Scientist: The target is a response regulator transcription factor from Chloroflexota, possibly a single domain of it.

Target sequence: MVTTRNRNGFEADLSEGDSKLEGEPIHVLMVDDHELMRQAYGTLLGEDPGIEVVGLAGDGQQGVTMAAKLQPDVIIMDGRMPRMNGVDAARIIRDSQPDIGIVLLSAFDDDEFVRDFLAGDPKGKAYMLKQSLTTLPDLIQAIRDVSEGKTVLAPPIVAKLAGAGNSPESAFLAELTEREREVLDCMARGLNNAAIAEELFIQPRTVERHIGSIFSKMRLQQQPMAHARVNAVLAYLEDTGRLKSGRATDEN

Starting minibinder sequence: DDDDDDDDDEEEKFFLKQMKILIYLLAKVMRKKRKDGDDDDEESKKSYKKLIKIFKRAAKYLQEFDDDFFEDNDDEALREMYRLVNQ

The predicted pose of the binder on its target:
């Protein structure tokens, strides 16, 4: 809706400046190379009256072509596709249509892939994990948010950005001393306390003191020791970008 | 480092997990539409039929990998929708 009425002394509707979000559904293009997945998400999203699925694309190149033709408000983009992955497709689309919102719905959270997607202007971009998407409202809300130019990141992705190389670590992990970080890294490698003591050339009791300090600083001291240990390791692996989908494990 | 074949296996495992999530989402939406009594609306009836078709395809896919998926599942909406679409 483009109608604008200036009214001296009257302010009935301050939202008329952007009518494509009000009064019409958000136009969504679904891009996924797996036919059943593509059809199912398209049908599910179409159940929301605020969303209109305007197209289904079976690969990244088709997604680029259809984005130019259909000019959707938001694209749901699979992360890994043959020949042209979702990050490359998103870059091409955003180069010519910078206001299109893009929700990357990926099974993977590789650090380089995440950083490549968010590089440049993160406005109107969402990075979501398929295996973590247990409710449809979360996906629908991400679609609405990116259509408004917001950035939406799953919590594990936020942790990666905060701790990936050049970024400040999380507030809890940043409070650890260098020695405490060495102990936590050994714990993440699956070493028991005796093995940690040998690895770092310190006494087992010193390892115990470090672990207690780690739990205190990470706010884990009110949990059973085994739970606190697992949670500390998972937080560390997530922060350092070494957490794969599922549980953290030893090296193969 | 054994990276090539492991990547393919991991992707298949992730895809199966995604399909399980997807059919769960389908079942919840279908159950809600059935309970909300949208039977009088032609658009809603067409939408429900589309959901049934997709649910059946997803169910067939999952059964090829796990024959007992629906029999052993704890989710009430999933079991209810599976029984309804198969009579």
């Amino acid at each position: 809706m483009v109608t604008t009425r200036n009214r001296n002394g009257f302010e009935a509707d301050l939202s008329e400046g952007d009518s494509k979000l009000e009064g019409e559904p958000i136009h969504v293009l679904m891009v996924d190379d797996h036919e059943l997945m593509r059809q199912a998400y398209g049908t599910l999203l179409g159940e929301d009256p605020g969303i209109e699925v305007v197209g289904l694309a079976g690969d990244g190149q088709q997604g680029v072509t259809m984005a130019a033709k259909l000019q959707p408000d938001v694209i749901i983009m699979d992360g890994r596709m043959p020949r042209m992955n979702g990050v490359d497709a998103a870059r091409i689309i955003r180069d010519s249509q910078p206001d299109i919102g893009i929700v990357l719905l990926s099974a993977f959270d590789d650090d380089e892939f995440v950083r490549d997607f968010l590089a440049g202007d993160p406005k109107g971009k969402a990075y979501m994990l398929k295996q973590s998407l247990t409710t449809l409202p979360d996906l629908i809300q991400a679609i609405r948010d990116v259509s408004e130019g917001k950035t939406v990141l799953a919590p594990p992705i936020v942790a990666k950005l905060a701790g990936a190389g050049n970024s400040p670590e999380s507030a809890f992990l940043a409070e650890l001393t260098e020695r405490e970080r060495e102990v936590l890294d050994c714990m993440a490698r699956g070493l028991n306390n005796a093995a940690i003591a040998e690895e770092l050339f310190i006494q087992p009791r010193t390892v115990e003191r470090h672990i207690g300090s780690i739990f205190s600083k990470m706010r884990l001291q009110q949990q059973p020791m085994a739970h606190a240990r697992v949670n500390a390791v998972l937080a560390y692996l997530e922060d350092t970008g070494r957490l794969k989908s599922g549980r953290a494990t030893d090296e193969n | 480092d054994d990276d090539d074949d492991d990547d393919d296996d991991e992707e298949e495992k992730f895809f199966l997990k995604q399909m399980k999530i997807l059919i769960y989402l389908l079942a919840k939406v279908m159950r809600k539409k059935r309970k909300d009594g949208d039977d009088d609306d032609e658009e809603s009836k067409k939408s429900y039929k589309k959901l049934i078709k997709i649910f059946k395809r997803a169910a067939k896919y999952l059964q090829e990998f796990d024959d007992d998926f629906f029999e052993d599942n704890d989710d009430e909406a999933l079991r209810e929708m599976y029984r309804l679409v198969n009579q």

Colleague: All structures and binding effects discussed here are inferred by computation, not measured.

Scientist: The first trial puts glutamate in place of the binder's Asp3, a loop residue with no lasting target contact. What happens?

Colleague: It is predicted to be neutral. Glutamate keeps the charge and also finds no steady partner, so the starting sequence remains the working design.

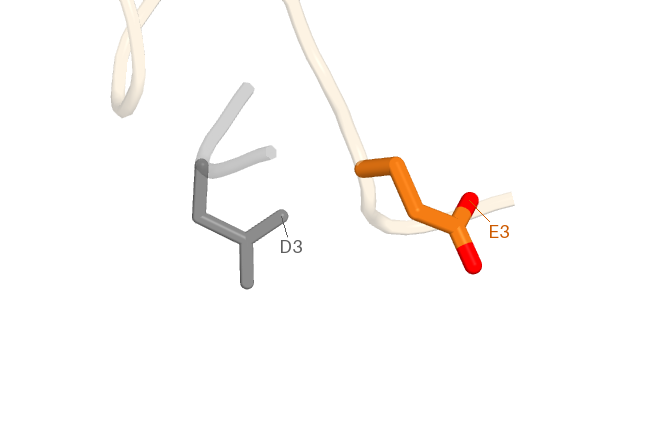
Glutamate in place of Asp3, with no target residue near enough to draw; close-ups show old side chains in gray, new ones in orange and target residues in blue. Only one of the repeated predictions is pictured each time, with dashes for its possible hydrogen bonds; the text goes by what most predictions agree on, which may be fewer bonds.

Scientist: What about arginine in place of Lys50, in the binder's second helix? The lysine just grazes the target's Thr43.

Colleague: It ranks about the same and is not kept. Arginine brushes the target's Thr43 and Glu47, apparently too lightly to matter.

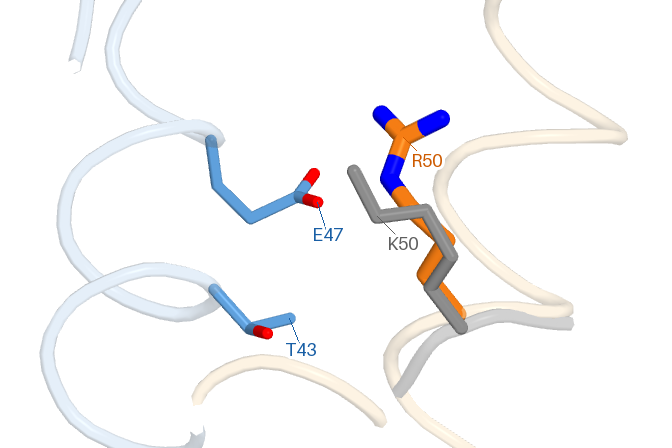
Arginine in place of Lys50, with the target's Thr43 and Glu47.

Scientist: Next come serine in place of Leu25, tyrosine in place of Val29 and methionine in place of Tyr61. On the target, Leu25 meets Thr135, Val29 meets Leu44 and Glu47, and Tyr61 skims Leu36.

Colleague: Together they are predicted to impair binding severely. Tyr29 adds a hydrogen bond to Glu47 and Met61 rests on Leu36, but Ser25 only brushes the target's Thr134, and the binder's Lys33 and Leu51 stop packing against Glu47. Lost nonpolar contact may outweigh the new bond.

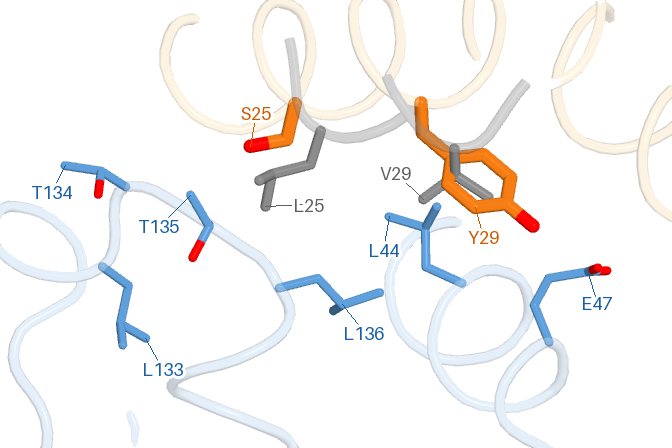
Tyrosine in place of Val29 and serine in place of Leu25, with target residues including Leu44, Glu47 and Thr135.

Scientist: And leucine in place of Phe15, asparagine in place of Gln18 and histidine in place of Leu51? Phe15 covers the target's His34 and Met37, Gln18 touches Met37 and hydrogen-bonds to Lys130, and Leu51 lies against Thr43 and Glu47.

Colleague: That ranks lower. Leu15 loses Met37, the shorter Asn18 keeps its neighbours without the hydrogen bond, and His51 trades packing against Glu47 for a hydrogen bond to it. No one change can be singled out.

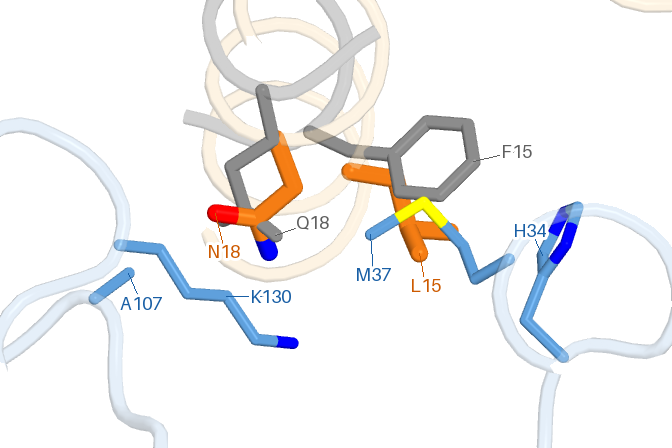
Asparagine in place of Gln18 and leucine in place of Phe15, with the target's His34, Met37, Ala107 and Lys130.

Scientist: How does isoleucine in place of Leu25 fare alone, given leucine's contact with the target's Thr135?

Colleague: It is predicted to be neutral and is not adopted. Ile25 leans on the target's Leu44 instead, while the binder's Val29 loses Glu47. A similarly sized nonpolar residue seems merely to exchange contacts.

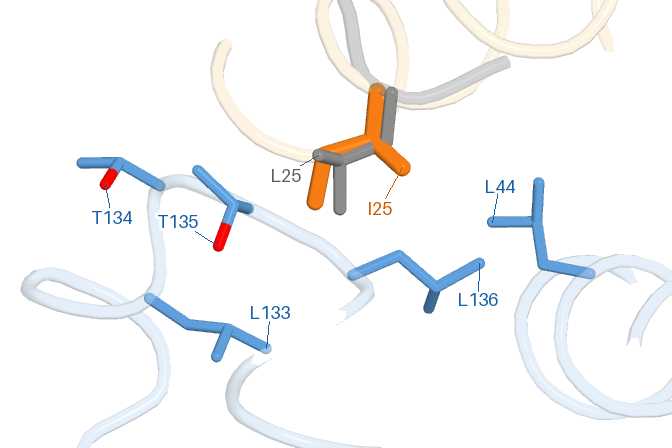
Isoleucine in place of Leu25, with the target's Leu44 and Leu133 through Leu136.

Scientist: Now take isoleucine in place of Phe15, phenylalanine in place of Leu22 and isoleucine in place of Lys33. The originals meet the target at His34 and Met37, at Ala40 and Tyr41, and through a salt bridge to Glu47, respectively.

Colleague: This ranks far lower. No reliable bound arrangement emerges, so there are no new contacts to interpret. Crowding at position 22 or the removal of the salt bridge could contribute, but both are guesses.

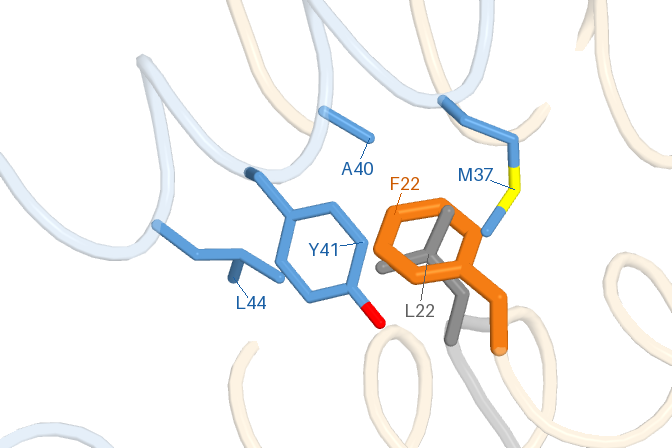
Phenylalanine in place of Leu22, with the target's Met37, Ala40, Tyr41 and Leu44.

Scientist: What about tryptophan in place of Ile21, which sits in the first helix against the target's Gln131?

Colleague: It is predicted to diminish binding. Tryptophan reaches the target's Tyr41, Lys130 and Leu133 and hydrogen-bonds to the Lys130 backbone, while the binder's Gln18 loses its bond to that lysine. The bulky ring may disturb the local fit, despite touching more.

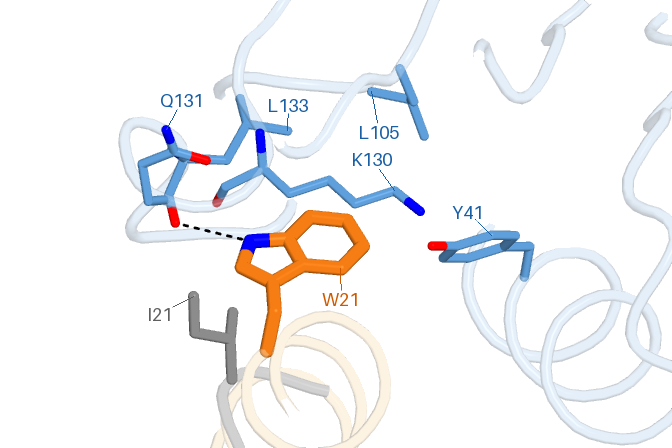
Tryptophan in place of Ile21, with target residues including Tyr41, Lys130, Gln131 and Leu133.

Scientist: Consider leucine in place of both Glu11 and Phe15, with tyrosine in place of Arg57. Glu11 has no stable partner, Phe15 contacts the target's His34 and Met37, and Arg57 forms a salt bridge with Glu35 while touching Leu36.

Colleague: The combination is predicted to be deleterious. Leu11 finds no partner either, Leu15 holds only His34, and Tyr57 keeps Leu36 without the salt bridge. Those losses may matter, but their effects are not separated.

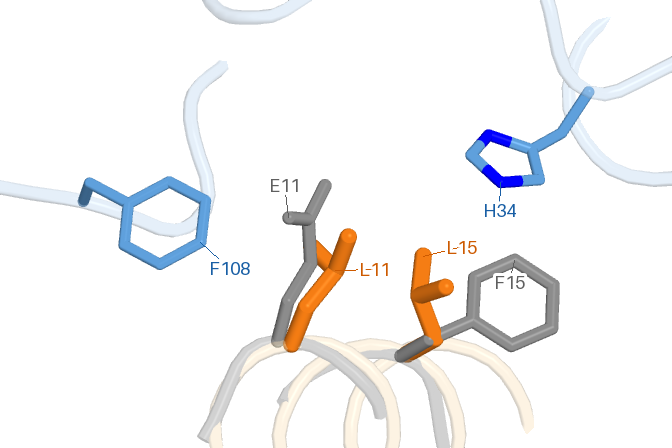
Leucine in place of Phe15 and Glu11, with the target's His34 and Phe108.

Scientist: And tyrosine in place of Gln18, serine in place of Leu25 and histidine in place of Val29? The old residues touch the target's Met37 and Lys130, its Thr135, and its Leu44 and Glu47, respectively.

Colleague: These are predicted to impair binding. Tyr18 adds the target's Tyr41 but lacks the bond to Lys130, His29 hydrogen-bonds to Glu47, and Ser25 only skims Leu44 and Leu136. The binder's Lys33 and Leu51 again lose their packing against Glu47. Both trials with Ser25 also enlarge residue 29, so either change could be responsible.

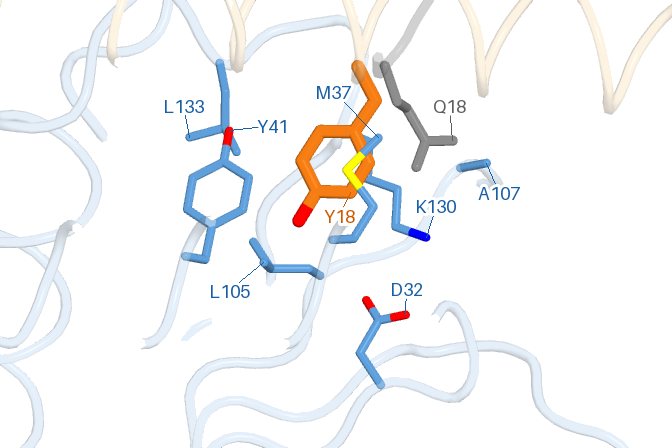
Tyrosine in place of Gln18, with target residues including Met37, Tyr41 and Lys130.

Scientist: Suppose we have leucine in place of Phe15, valine in place of Leu22 and methionine in place of Arg57. At stake are the target's His34 and Met37, its Ala40 and Tyr41, and its Glu35 and Leu36, respectively.

Colleague: That ranks about level, leaving the working design unchanged. Leu15 keeps His34, Val22 meets Met37 and Tyr41, and Met57 keeps Leu36. So Leu15 and the loss of the Glu35 salt bridge can be tolerated, which weakens them as explanations for the earlier drops.

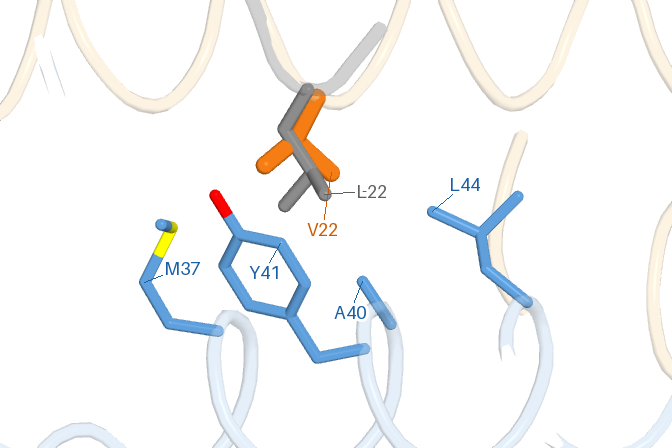
Valine in place of Leu22, with the target's Met37, Ala40, Tyr41 and Leu44.

Scientist: What of valine in place of Glu11, arginine in place of Phe15 and glycine in place of Leu26? Glu11 lacks a steady contact, Phe15 lies over the target's His34 and Met37, and Leu26 meets Leu44.

Colleague: The set is predicted to be neutral and is not retained. Val11 stays unengaged, while Arg15 keeps His34 and forms a salt bridge with the target's Asp33. Gly26 hardly reaches Leu44, but the binder's Phe55 now contacts Ala40 and Leu44, perhaps compensating. Gln18 also loses its hydrogen bond, suggesting that bond is dispensable.

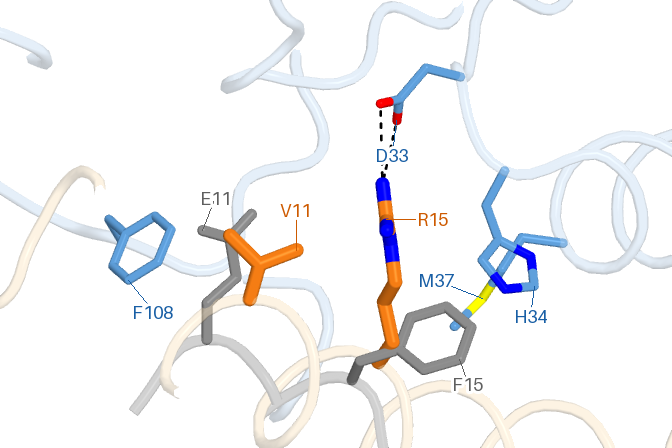
Arginine in place of Phe15 and valine in place of Glu11, with the target's Asp33, His34, Met37 and Phe108.

Scientist: Next are isoleucine in place of Phe14, phenylalanine in place of Leu22 and threonine in place of Arg57. On the target, Phe14 touches Phe108, Leu22 touches Ala40 and Tyr41, and Arg57 engages Glu35 and Leu36.

Colleague: They are predicted to diminish binding sharply. Ile14 shifts to the target's Ala107 and Gln131, Phe22 meets Met37, Tyr41 and Leu44, and Thr57 retains only Leu36. The binder's Lys33 and Leu51 also stop packing against Glu47. Both trials with Phe22 rank far lower, whereas valine is tolerated, hinting that the ring is too large, though it is never tested alone.

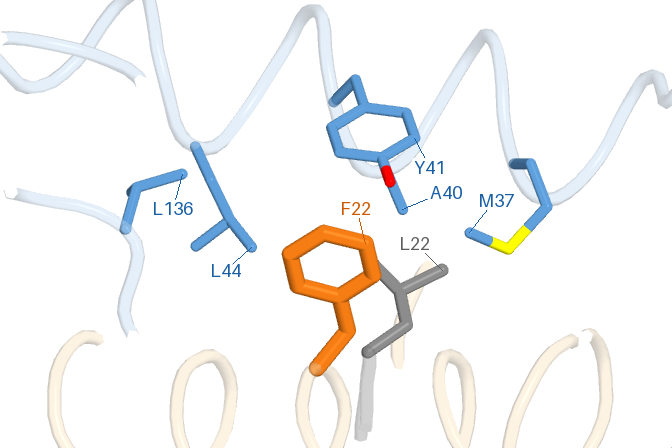
Phenylalanine in place of Leu22, with the target's Met37, Ala40, Tyr41, Leu44 and Leu136.

Scientist: How about isoleucine in place of Gln18, methionine in place of Leu25 and proline in place of Glu42? Gln18 meets the target's Met37 and Lys130, Leu25 meets Thr135, and Glu42 has no lasting contact.

Colleague: This is predicted to improve binding, and all three changes enter the working design. Ile18 keeps both neighbours without a hydrogen bond, Met25 spans the target's Leu44, Thr134, Thr135 and Leu136, and the binder's Ile21 gains Thr134. Pro42 has no steady partner. Flexible methionine may fill space that serine and isoleucine cannot, but the credit belongs to the group.

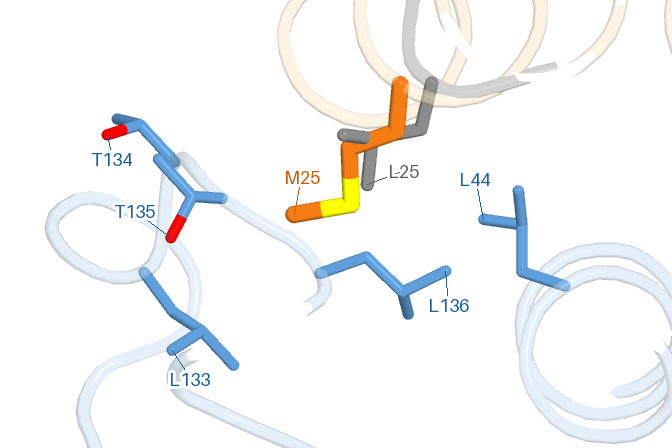
Methionine in place of Leu25, with the target's Leu44 and Leu133 through Leu136.

Scientist: On this working design, what does glutamate in place of Asp3 do? The aspartate still has no regular target contact.

Colleague: Again it ranks about the same and is left out. Glu3 likewise stays clear of the interface.

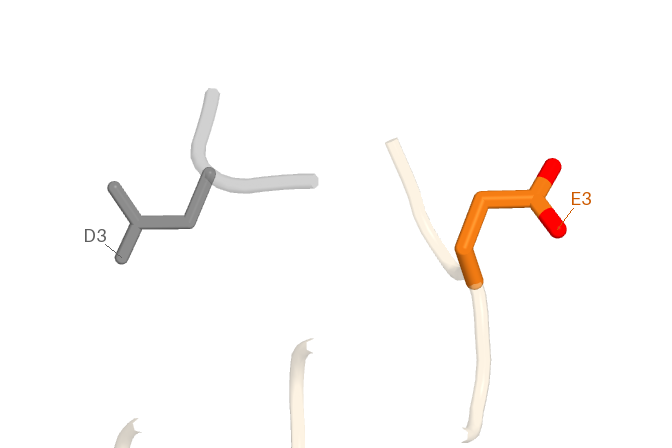
Glutamate in place of Asp3, with no target residue close enough to draw.

Scientist: And histidine in place of Phe15, the ring against the target's His34 and Met37?

Colleague: That is predicted to boost binding, so it joins the working design. His15 keeps both contacts, while the binder's Phe14 gains the target's Ala107 and Gln131, and Ile18 gains Gln131. A smaller, more polar ring may let the helix settle more closely while still reaching Met37, which leucine and arginine miss.

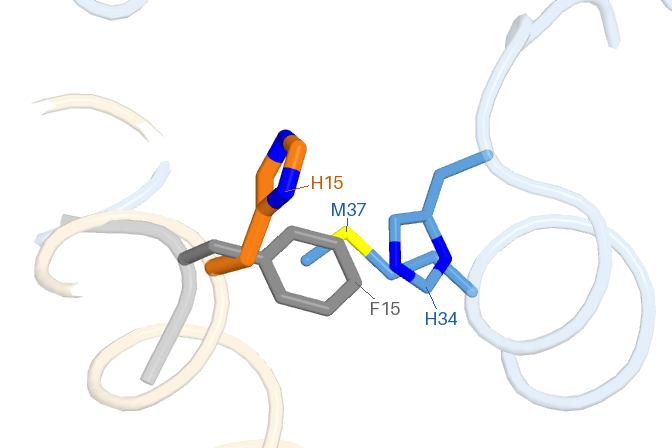
Histidine in place of Phe15, with the target's His34 and Met37.

Scientist: What about tryptophan in place of Met19, which lies against the target's Leu36 and Met37?

Colleague: It ranks lower. Trp19 keeps those neighbours, but the binder's His15 loses His34 and Met37, and Leu22 loses Ala40. The large ring probably pushes nearby residues off the target.

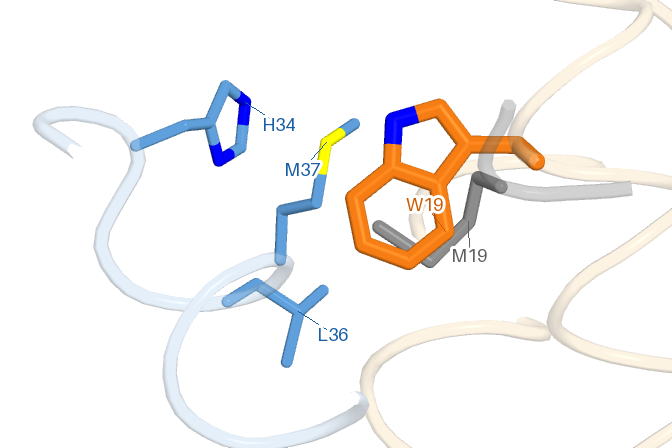
Tryptophan in place of Met19, with the target's His34, Leu36 and Met37.

Scientist: And lysine in place of Arg57, which pairs with the target's Glu35 and touches Leu36?

Colleague: It is predicted to be neutral, so arginine stays. Lys57 keeps Leu36 without the salt bridge, and the binder's Ile54 gains the target's Gln39. As with methionine here, a long, flexible side chain seems sufficient.

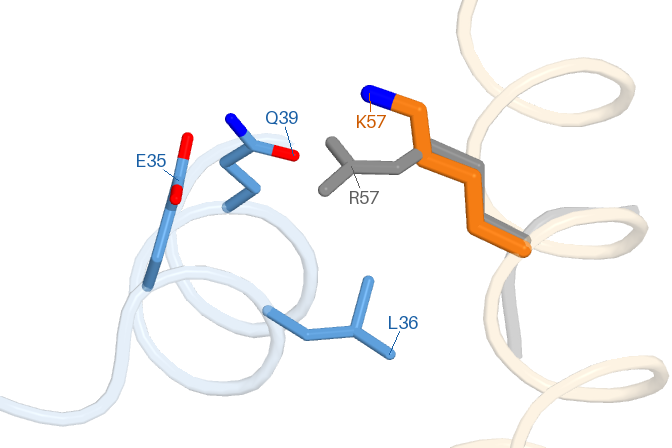
Lysine in place of Arg57, with the target's Glu35, Leu36 and Gln39.

Scientist: Which design is best overall?

Colleague: The one carrying His15, Ile18, Met25 and Pro42. It ranks higher than the start, and its interface is confidently predicted.

Final sequence: DDDDDDDDDEEEKFHLKIMKILIYMLAKVMRKKRKDGDDDDPESKKSYKKLIKIFKRAAKYLQEFDDDFFEDNDDEALREMYRLVNQ

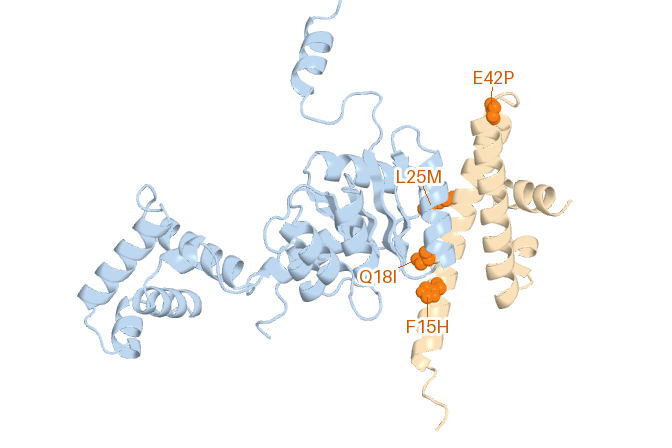
The final complex, with the target pale blue, the binder pale orange and side chains that differ from the start as orange spheres.

Scientist: So what does this target want from a binder?

Colleague: The predictions favor two helices laid against the target's helix from Glu35 to Glu47, with the first also reaching Lys130 through Leu136. That first helix carries much of the interface: a small ring such as histidine at 15, and moderately sized nonpolar residues at 18, 19, 21 and 22, around the target's Met37, Tyr41 and Gln131. Methionine at 25 links the target's Leu44 to Thr134 through Leu136, although it and Ile18 are supported only as part of a group.

The best design also retains Phe14 near the target's Ala107, Leu26 and Val29 against Leu44, and Leu51 and Ile54 against Thr43. Its Lys33 and Ser47 make polar contacts with the target's Glu47. At 57, a long side chain against Leu36 appears enough, with the salt bridge optional.

The predictions disfavor tryptophan at 19 or 21 and, less certainly, phenylalanine at 22 or serine at 25 paired with a ring at 29. They favor a snug fit over extra bulk or hydrogen bonds that cost existing contacts.